# Reading an interface: a minibinder against a DUF3224 protein

The target is a DUF3224 domain-containing protein from Actinomycetes; the sequence shown may be just one domain of it.

Target sequence: MTSTTGTFTVAEFNPQPYSAQVETGLPNGYVLMRKEFSGAISGTAYTQFVFAFDEQRGGTYVAMESFTGSIDGLEGTCNIAHSATATGGDRSHELVIIVPGSGTGALAGISGTGSIVIDTDGTHHLNLDYNIAS

Starting minibinder, 93 residues: SVEEYVDEVMEEQGDPDEVLRELAVKVFERLEDEYGIDVEKYAEDIYYVVKVMFLFMRQFPDEMDASFDPEKGNVDRFVDLAVNGVLNYLKNK

Structure prediction before any mutation:
Amino acid sequence: MTSTTGTFTVAEFNPQPYSAQVETGLPNGYVLMRKEFSGAISGTAYTQFVFAFDEQRGGTYVAMESFTGSIDGLEGTCNIAHSATATGGDRSHELVIIVPGSGTGALAGISGTGSIVIDTDGTHHLNLDYNIAS
Amino acid sequence: SVEEYVDEVMEEQGDPDEVLRELAVKVFERLEDEYGIDVEKYAEDIYYVVKVMFLFMRQFPDEMDASFDPEKGNVDRFVDLAVNGVLNYLKNK
């Protein structure tokens, strides 16, 4: 198990015209994002977000990211799935997974978990704890 | 006016947030002035894009970076991303 980190910026934020087939108690939506990573995790991710939330009640998002770049100098691609529930400023049900089987190139066989945290200086990090199976 | 269109959409949706209003007005103005978008016709679509971005910044700050947060003085970057998001949204509609 190897731990690593990278920082990111949001380069594109594109809400999509989306109409859920079922109207629920919360607004639903779909967003496409592009993130640029720097540090030991460096490269580009294209992110699909689906959500059900509003300002007053909070809600949940589920995201699937497609990453291309380098993790600790290992070049390739992989998927990173993440989700969280937000209620009243608190986060719960957090998930960050490197999707097993998604790795290519030097990332072939990668799997693991992670977290997204804000440092004391306000910098946003993706942290990953990973293994690479041979 | 741009302000009247923004105020009407926000009133219809019960959104009293002054920061959101100011951001929406800037996005509407840029779209009309620089891109010739009929902001009266597309007011609800434009507002939706701005509101989703704003809501993500507030509800999921961990998923966004600080250079995107208008409440930390990054208004120009927010507006740039939102304008591009609206143009994408309208093309895909």

The site is mostly β-strand. It includes the target's aromatic Phe13, Phe49, Phe51, Phe53 and Tyr61, a stretch from Pro15 to Pro17 that runs into a loop, and the polar Glu55, Arg91 and His124. The binder meets it with helix 3, helix 4 and the loop between them.

All structures and binding effects here are predictions, not measurements. Each design modifies the running best, initially the starting sequence, and is compared with it. Substitutions always refer to the binder.

## 1. V52W and D65N

In helix 3, the binder's Val52 packs against the target's Phe13, Pro15 and Phe51. Its loop residue Asp65 touches the target's Thr9 and hydrogen-bonds to the Val10 backbone. With V52W and D65N, binding is predicted to be looser than in the running best.

Trp52 lies against the target's Pro27, Phe51 and Phe53, while Asn65 bonds to the Phe8 backbone instead. The indole may be too large for valine's place, though either substitution could be responsible.

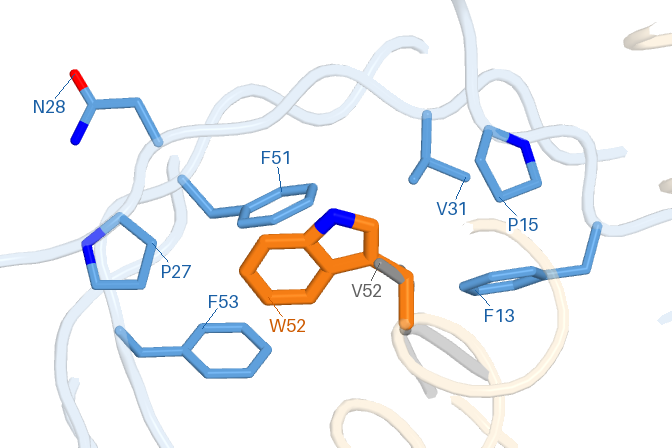
V52W near the target's Phe13, Pro15, Phe51 and Phe53, with the old side chain gray, the new one orange and target residues blue. The close-ups each come from a single predicted structure, whose polar contacts are dashed; only those that persist from model to model count as bonds in the text.

## 2. V49Y and D62Q

The binder's Val49, in helix 3, rests on the target's Pro15, and its loop residue Asp62 forms a salt bridge with the target's Arg91. In the model, V49Y with D62Q appears to impair binding severely.

Tyr49 hydrogen-bonds to the target's Asn14 and Phe13 backbone, and Gln62 to Arg91 and, through its backbone, His124. However, the binder's Asn88 loses the target's Asn14 and Gln16. The tyrosine may crowd it out, but the pair does not isolate that effect.

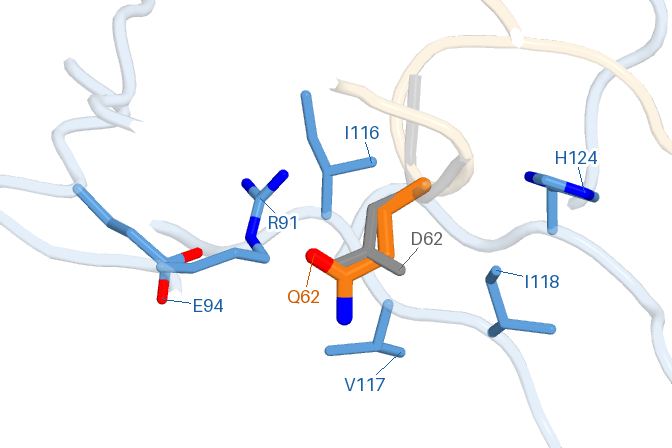
D62Q with the target's Arg91, Ile118 and His124.

## 3. L81V and K93M

The binder's Leu81, in helix 4, only grazes the target's Val10 to Phe13, and its terminal Lys93 hardly reaches Pro17. The predicted effect of L81V and K93M on the target interaction is neutral.

Val81 packs on the target's Phe13 and Met93 on Pro17. These contacts seem too marginal to matter, and neither substitution is kept.

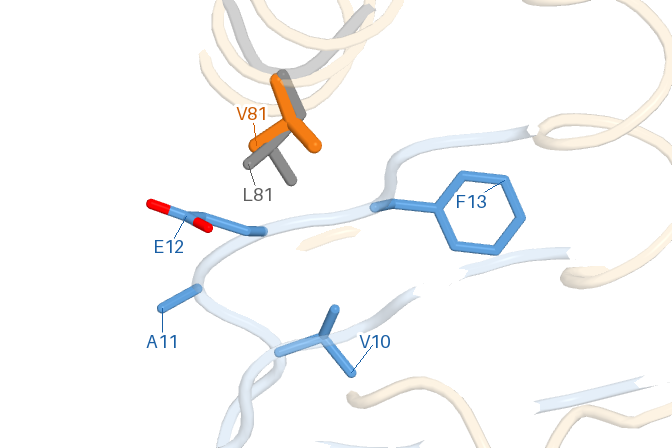
L81V beside the target's Val10 through Phe13.

## 4. A66S and Y89W

The binder's loop residue Ala66 has no lasting target contact, whereas its Tyr89, in helix 4, covers the target's Pro15, Gln16 and Pro17. When A66S and Y89W are evaluated for binding, the computed call is unfavorable.

Ser66 finds no steady partner, and Trp89 covers the same residues as tyrosine. The contacts do not explain the loss.

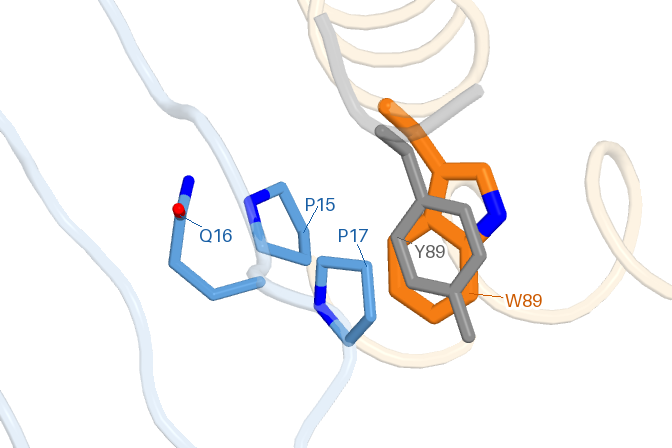
Y89W with the target's Pro15, Gln16 and Pro17.

## 5. D65Y and N88I

The binder's Asp65 holds the target's Val10 backbone, and its Asn88, in helix 4, packs on Asn14 and hydrogen-bonds to Gln16. D65Y with N88I is predicted to bind far more loosely than the running best.

The model cannot place this binder reliably, so no new contacts can be read. Replacing small polar groups with bulkier, more hydrophobic ones may remove anchoring hydrogen bonds.

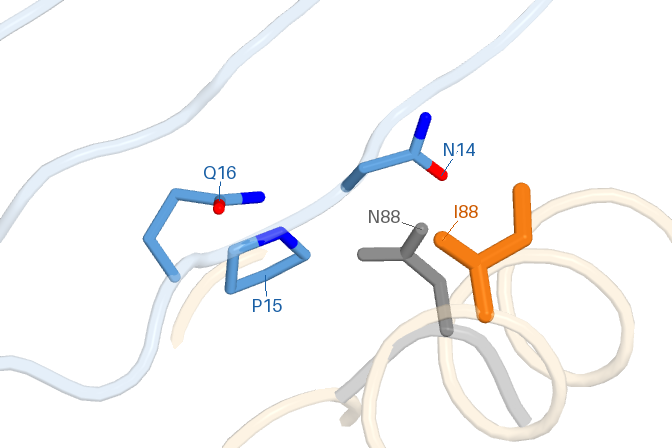
N88I with the target's Asn14, Pro15 and Gln16.

## 6. M64Y and Y89M

The binder's loop residue Met64 packs against the target's Val10 and Phe13, and its Tyr89 against Pro15 to Pro17. M64Y with Y89M appears to weaken predicted binding greatly.

Tyr64 contacts the target's His124 instead, and Met89 retains only Pro17. The binder's Asn88 also loses its bond to the target's Gln16. Poorer packing at either position could account for the result.

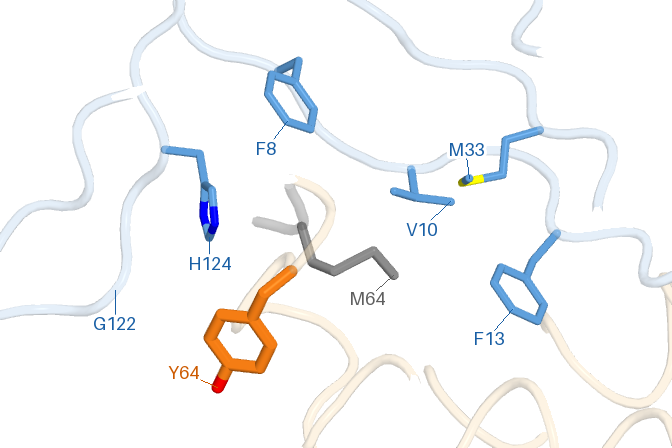
M64Y with the target's Val10, Phe13 and His124.

## 7. Y48W and Y89E

The binder's Tyr48, in helix 3, skims the target around Pro15 and Phe51, near where its Tyr89 sits. For Y48W and Y89E, the predicted effect is strongly unfavorable.

Trp48 packs on the target's Pro15 to Pro17, but Glu89 scarcely reaches them, and the binder's Asn88 again loses its bond to Gln16. A carboxylate is probably a poor replacement for a ring against prolines, although Trp48 may share the blame.

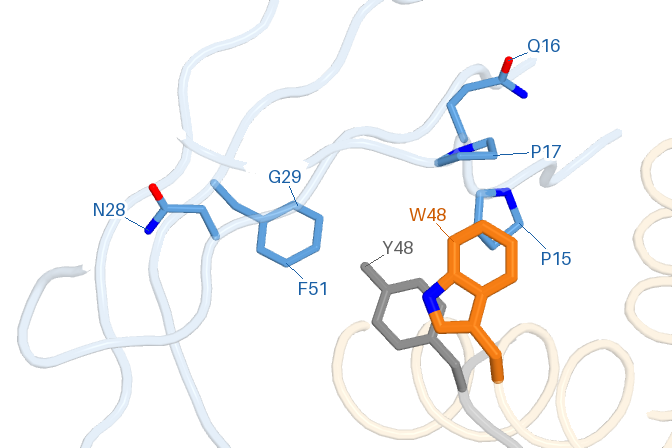
Y48W with the target's Pro15, Gln16, Pro17 and Phe51.

## 8. A66L

The binder's Ala66 has no regular partner on the target. A66L is evaluated alone, and the computed call is neutral.

Leu66 finds no partner either, although nearby loop residues gain some contacts. Hydrophobic bulk seems to offer nothing here, and alanine stays.

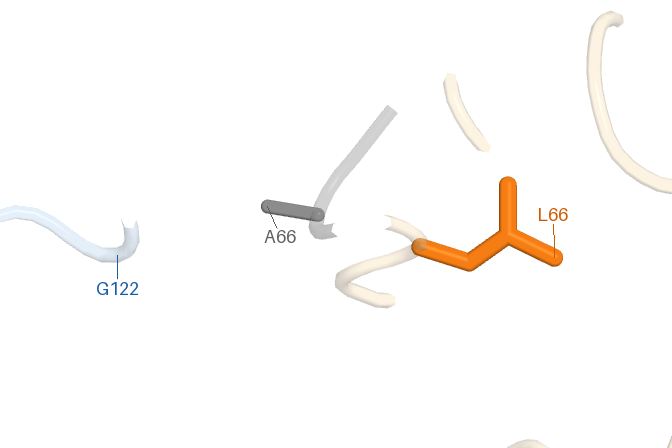
A66L with the target's Gly122.

## 9. D17W and F60L

The binder's Asp17 sits near the like-charged Glu55 of the target, and its Phe60 packs on Phe53, Tyr61 and Ala86; both are loop residues. With D17W and F60L, predicted binding is probably indistinguishable from the running best.

Trp17 packs on the target's Glu55, and Leu60 on Phe49, Phe53 and Tyr61. Relieving repulsion might offset losing a ring, or both changes might be harmless. Neither is kept.

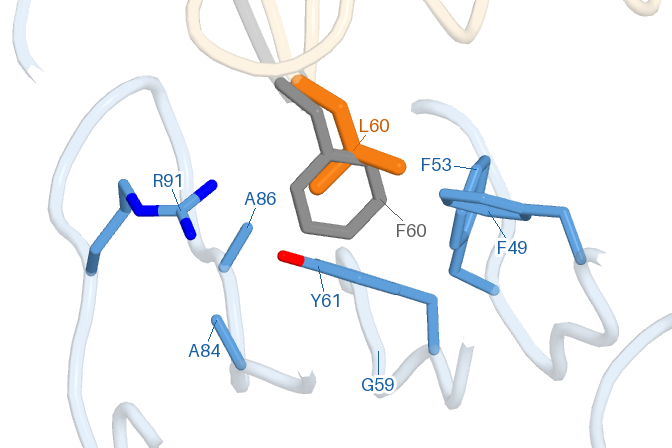
F60L among the target's Phe49, Phe53, Tyr61 and Ala86.

## 10. M53Q

In helix 3, the binder's Met53 leans on the target's Phe13. M53Q appears to have no effect on modelled binding.

Gln53 makes the same contact, suggesting that a side chain of similar length suffices even with a polar tip. Methionine stays.

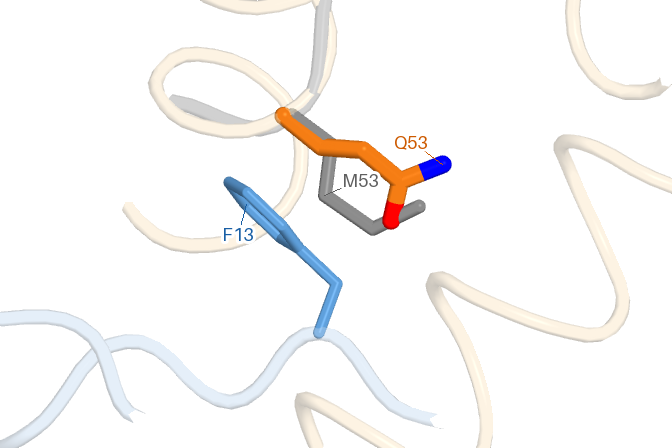
M53Q beside the target's Phe13.

## 11. A66S and L81M

The binder's Ala66 lacks steady contact, and its Leu81 just brushes the target's Val10 to Phe13. The predicted effect of A66S with L81M is favorable, and this becomes the running best.

Ser66 hydrogen-bonds to the target's Gly122 backbone, and Met81 packs along Ala11, Glu12 and Phe13. Methionine's longer, flexible chain plausibly reaches the strand better. Serine found no partner in design 4, so its contribution may depend on context.

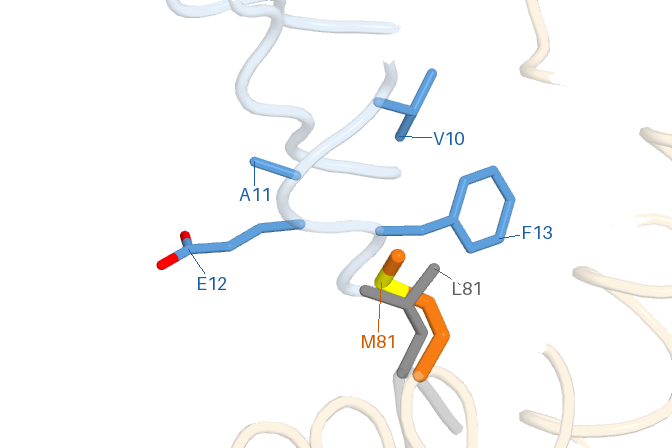
L81M beside the target's Val10 through Phe13.

## 12. F56M and Q59L

In helix 3, the binder's Phe56 packs among the target's Phe13, Phe49, Phe51 and Phe53, and its Gln59 now rests on Phe53. For F56M with Q59L, the computed call is favorable, and both are carried forward.

Met56 keeps those aromatic partners except Phe51. Leu59 packs on the target's Phe53, Gly58 and Ala86, and the binder's Phe60 gains Ala84 and Thr85. A pliable methionine and a nonpolar leucine may fit this hydrophobic surface better, but their shares cannot be separated.

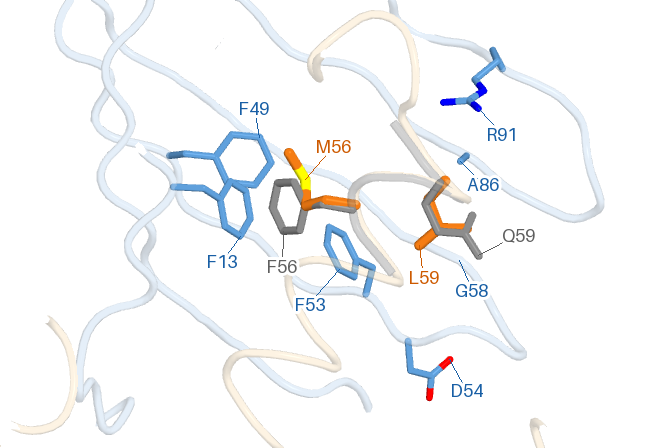
F56M and Q59L with the target's Phe13, Phe49, Phe53, Gly58 and Ala86.

## 13. D62Q

In the running best, the binder's Asp62 packs on the target's Ile116 and Ile118 and makes a backbone hydrogen bond to His124. D62Q is predicted to bind more tightly and becomes the new running best.

Gln62 keeps those contacts and also packs on and hydrogen-bonds to the target's Arg91. The binder's Glu63 switches its salt bridge from the target's Lys35 to Arg91. A longer, neutral side chain probably suits the isoleucines while still reaching the arginine. The loss in design 2 therefore likely reflects V49Y or the different background.

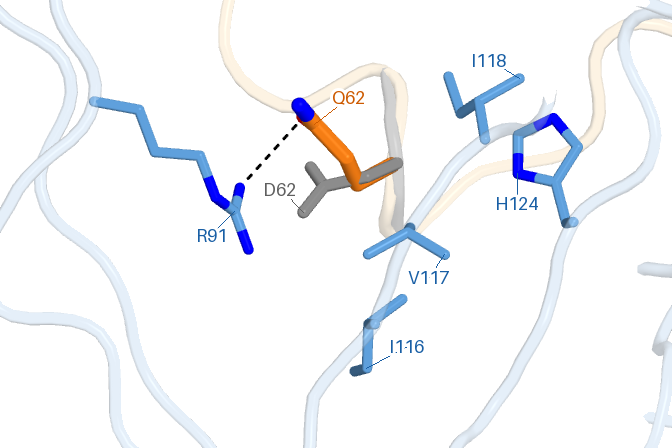
D62Q with the target's Arg91, Ile116, Ile118 and His124.

## 14. E63S

The binder's loop residue Glu63 packs on and hydrogen-bonds to the target's Tyr61, and pairs with Arg91. E63S appears to leave predicted binding unchanged.

Ser63 keeps only the hydrogen bond to Tyr61. The salt bridge seems dispensable, though glutamate is retained.

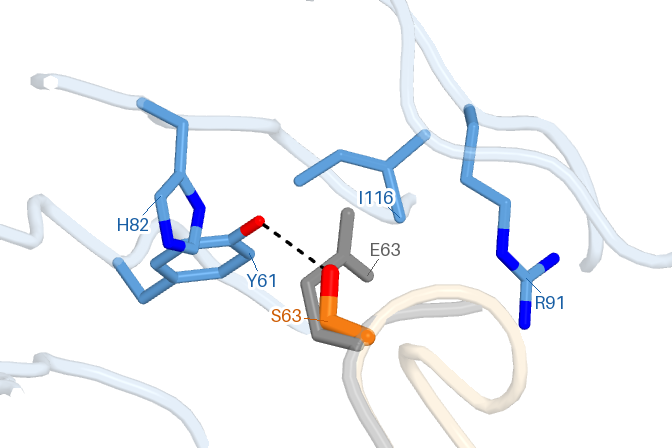
E63S with the target's Tyr61 and Arg91.

## 15. M56W and M64Y

The binder's Met56 packs on the target's Phe13, Phe49 and Phe53. Its Met64 also touches Phe13 and makes a backbone hydrogen bond to His124. The predicted effect of M56W with M64Y is strongly unfavorable.

Trp56 reaches the target's Val10 and Met33 but loses Phe53, while Tyr64 only grazes His124. The binder's Gln62 lets go of the target's Arg91. Large rings may overcrowd the space around Phe13, and M64Y also featured in the large loss of design 6.

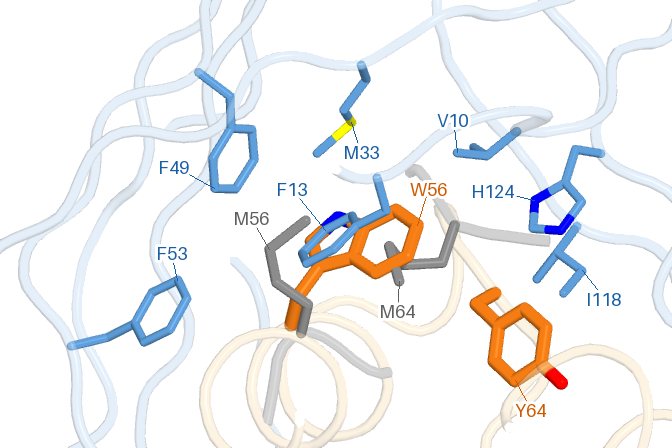
M56W and M64Y with the target's Phe13, Met33, Phe49, Phe53 and His124.

## 16. Y89N

The binder's Tyr89 now packs on the target's Gln16 and Pro17. Y89N is evaluated alone, and the computed call is unfavorable.

Asn89 hydrogen-bonds to the target's Pro15 backbone, but the binder's Asn88 loses its bond to Gln16 and its Asn92 leaves Pro17, as with Met89 and Glu89. Tyrosine probably helps seat this end of helix 4. Since the Trp89 design also fared worse, an aromatic ring alone may not suffice.

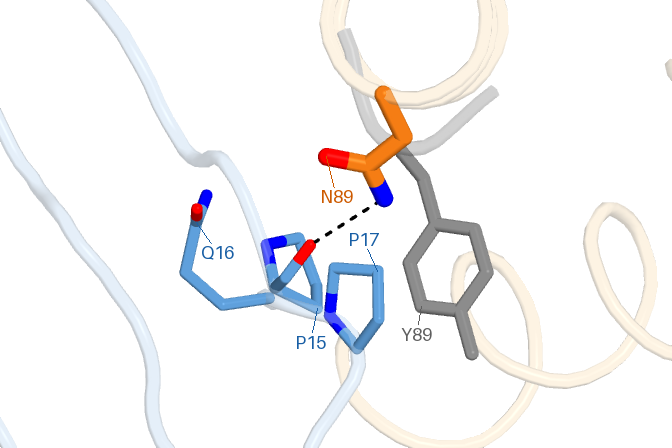
Y89N with the target's Pro15, Gln16 and Pro17.

## 17. S66T and N84Q

The binder's Ser66 now hydrogen-bonds to the target's His124, and its Asn84, in helix 4, barely reaches Asn14. With S66T and N84Q, predicted binding is probably no different from the running best.

Thr66 keeps the target's His124 and adds Gly122, while Gln84 remains peripheral. Preserving the hydroxyl may be enough. Neither substitution is kept.

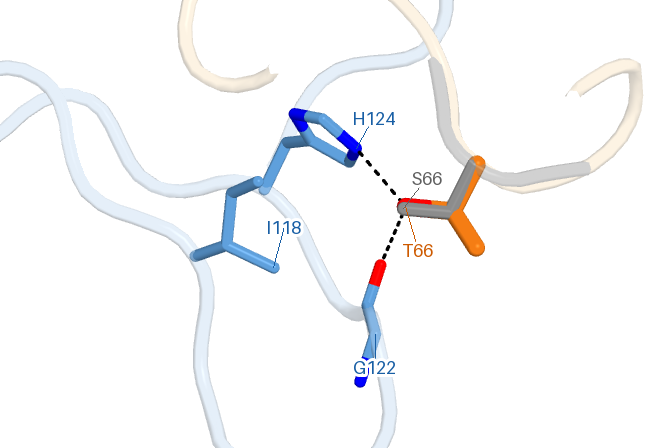
S66T with the target's Gly122 and His124.

## 18. N88D

The binder's Asn88 packs on the target's Asn14 and hydrogen-bonds to Gln16. N88D appears to make no difference to modelled binding.

Asp88 preserves both interactions, suggesting that size and hydrogen bonding matter more than charge here. Asparagine stays.

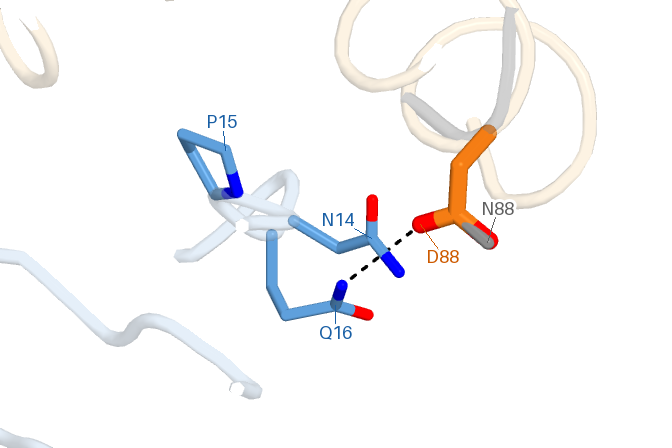
N88D with the target's Asn14, Pro15 and Gln16.

## 19. S66A and M81L

The binder's Ser66 bonds to the target's His124, and its Met81 packs along Val10 to Glu12. S66A and M81L restore the starting residues, and the predicted effect is unfavorable.

Ala66 keeps only a backbone bond to His124, and Leu81 again just skims the strand. This supports the pair from design 11 without showing which member matters more.

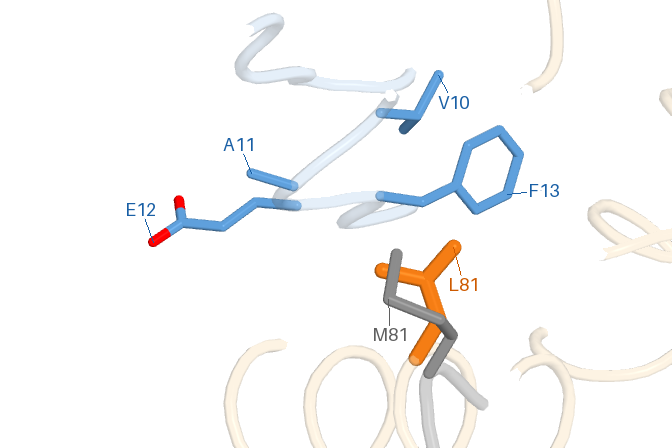
M81L beside the target's Val10 through Phe13.

## What the target asks of a binder

The overall best is design 13, carrying F56M, Q59L, D62Q, A66S and L81M. It is predicted to bind far better than the start, with a confidently modelled interface.

Final sequence: SVEEYVDEVMEEQGDPDEVLRELAVKVFERLEDEYGIDVEKYAEDIYYVVKVMFLMMRLFPQEMDSSFDPEKGNVDRFVDMAVNGVLNYLKNK

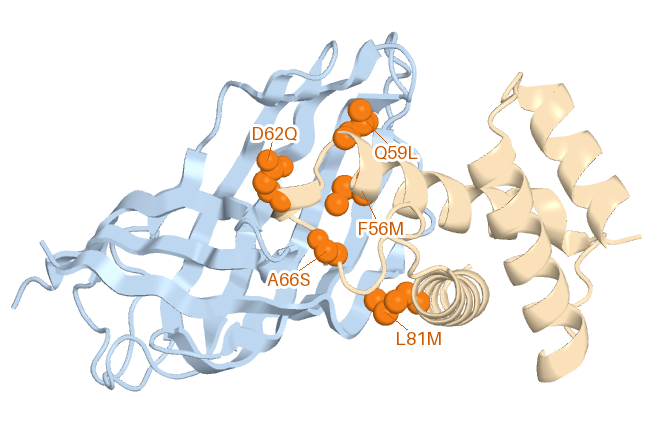
The final complex, with the target pale blue, the binder pale orange and side chains that differ from the start as orange spheres.

The predictions favor moderately sized hydrophobic side chains over the target's phenylalanines: the binder's Val52, Met56, Leu59 and Met64, alongside Phe60. In the loop, they favor glutamine at 62, spanning the target's Arg91 and isoleucines. They also favor a small hydroxyl side chain at 66, near the target's His124, together with Met81 along its Val10 strand. Helix 4 does best with a short hydrogen-bonding residue at 88 and tyrosine at 89, facing the target's Gln16 and Pro17.

The binder's positions 53 and 63 tolerate the polar replacements tried. The predictions disfavor replacing its Tyr89 and, on the evidence of paired substitutions only, putting tyrosine at 49, 64 or 65, tryptophan at 52 or 56, or isoleucine at 88.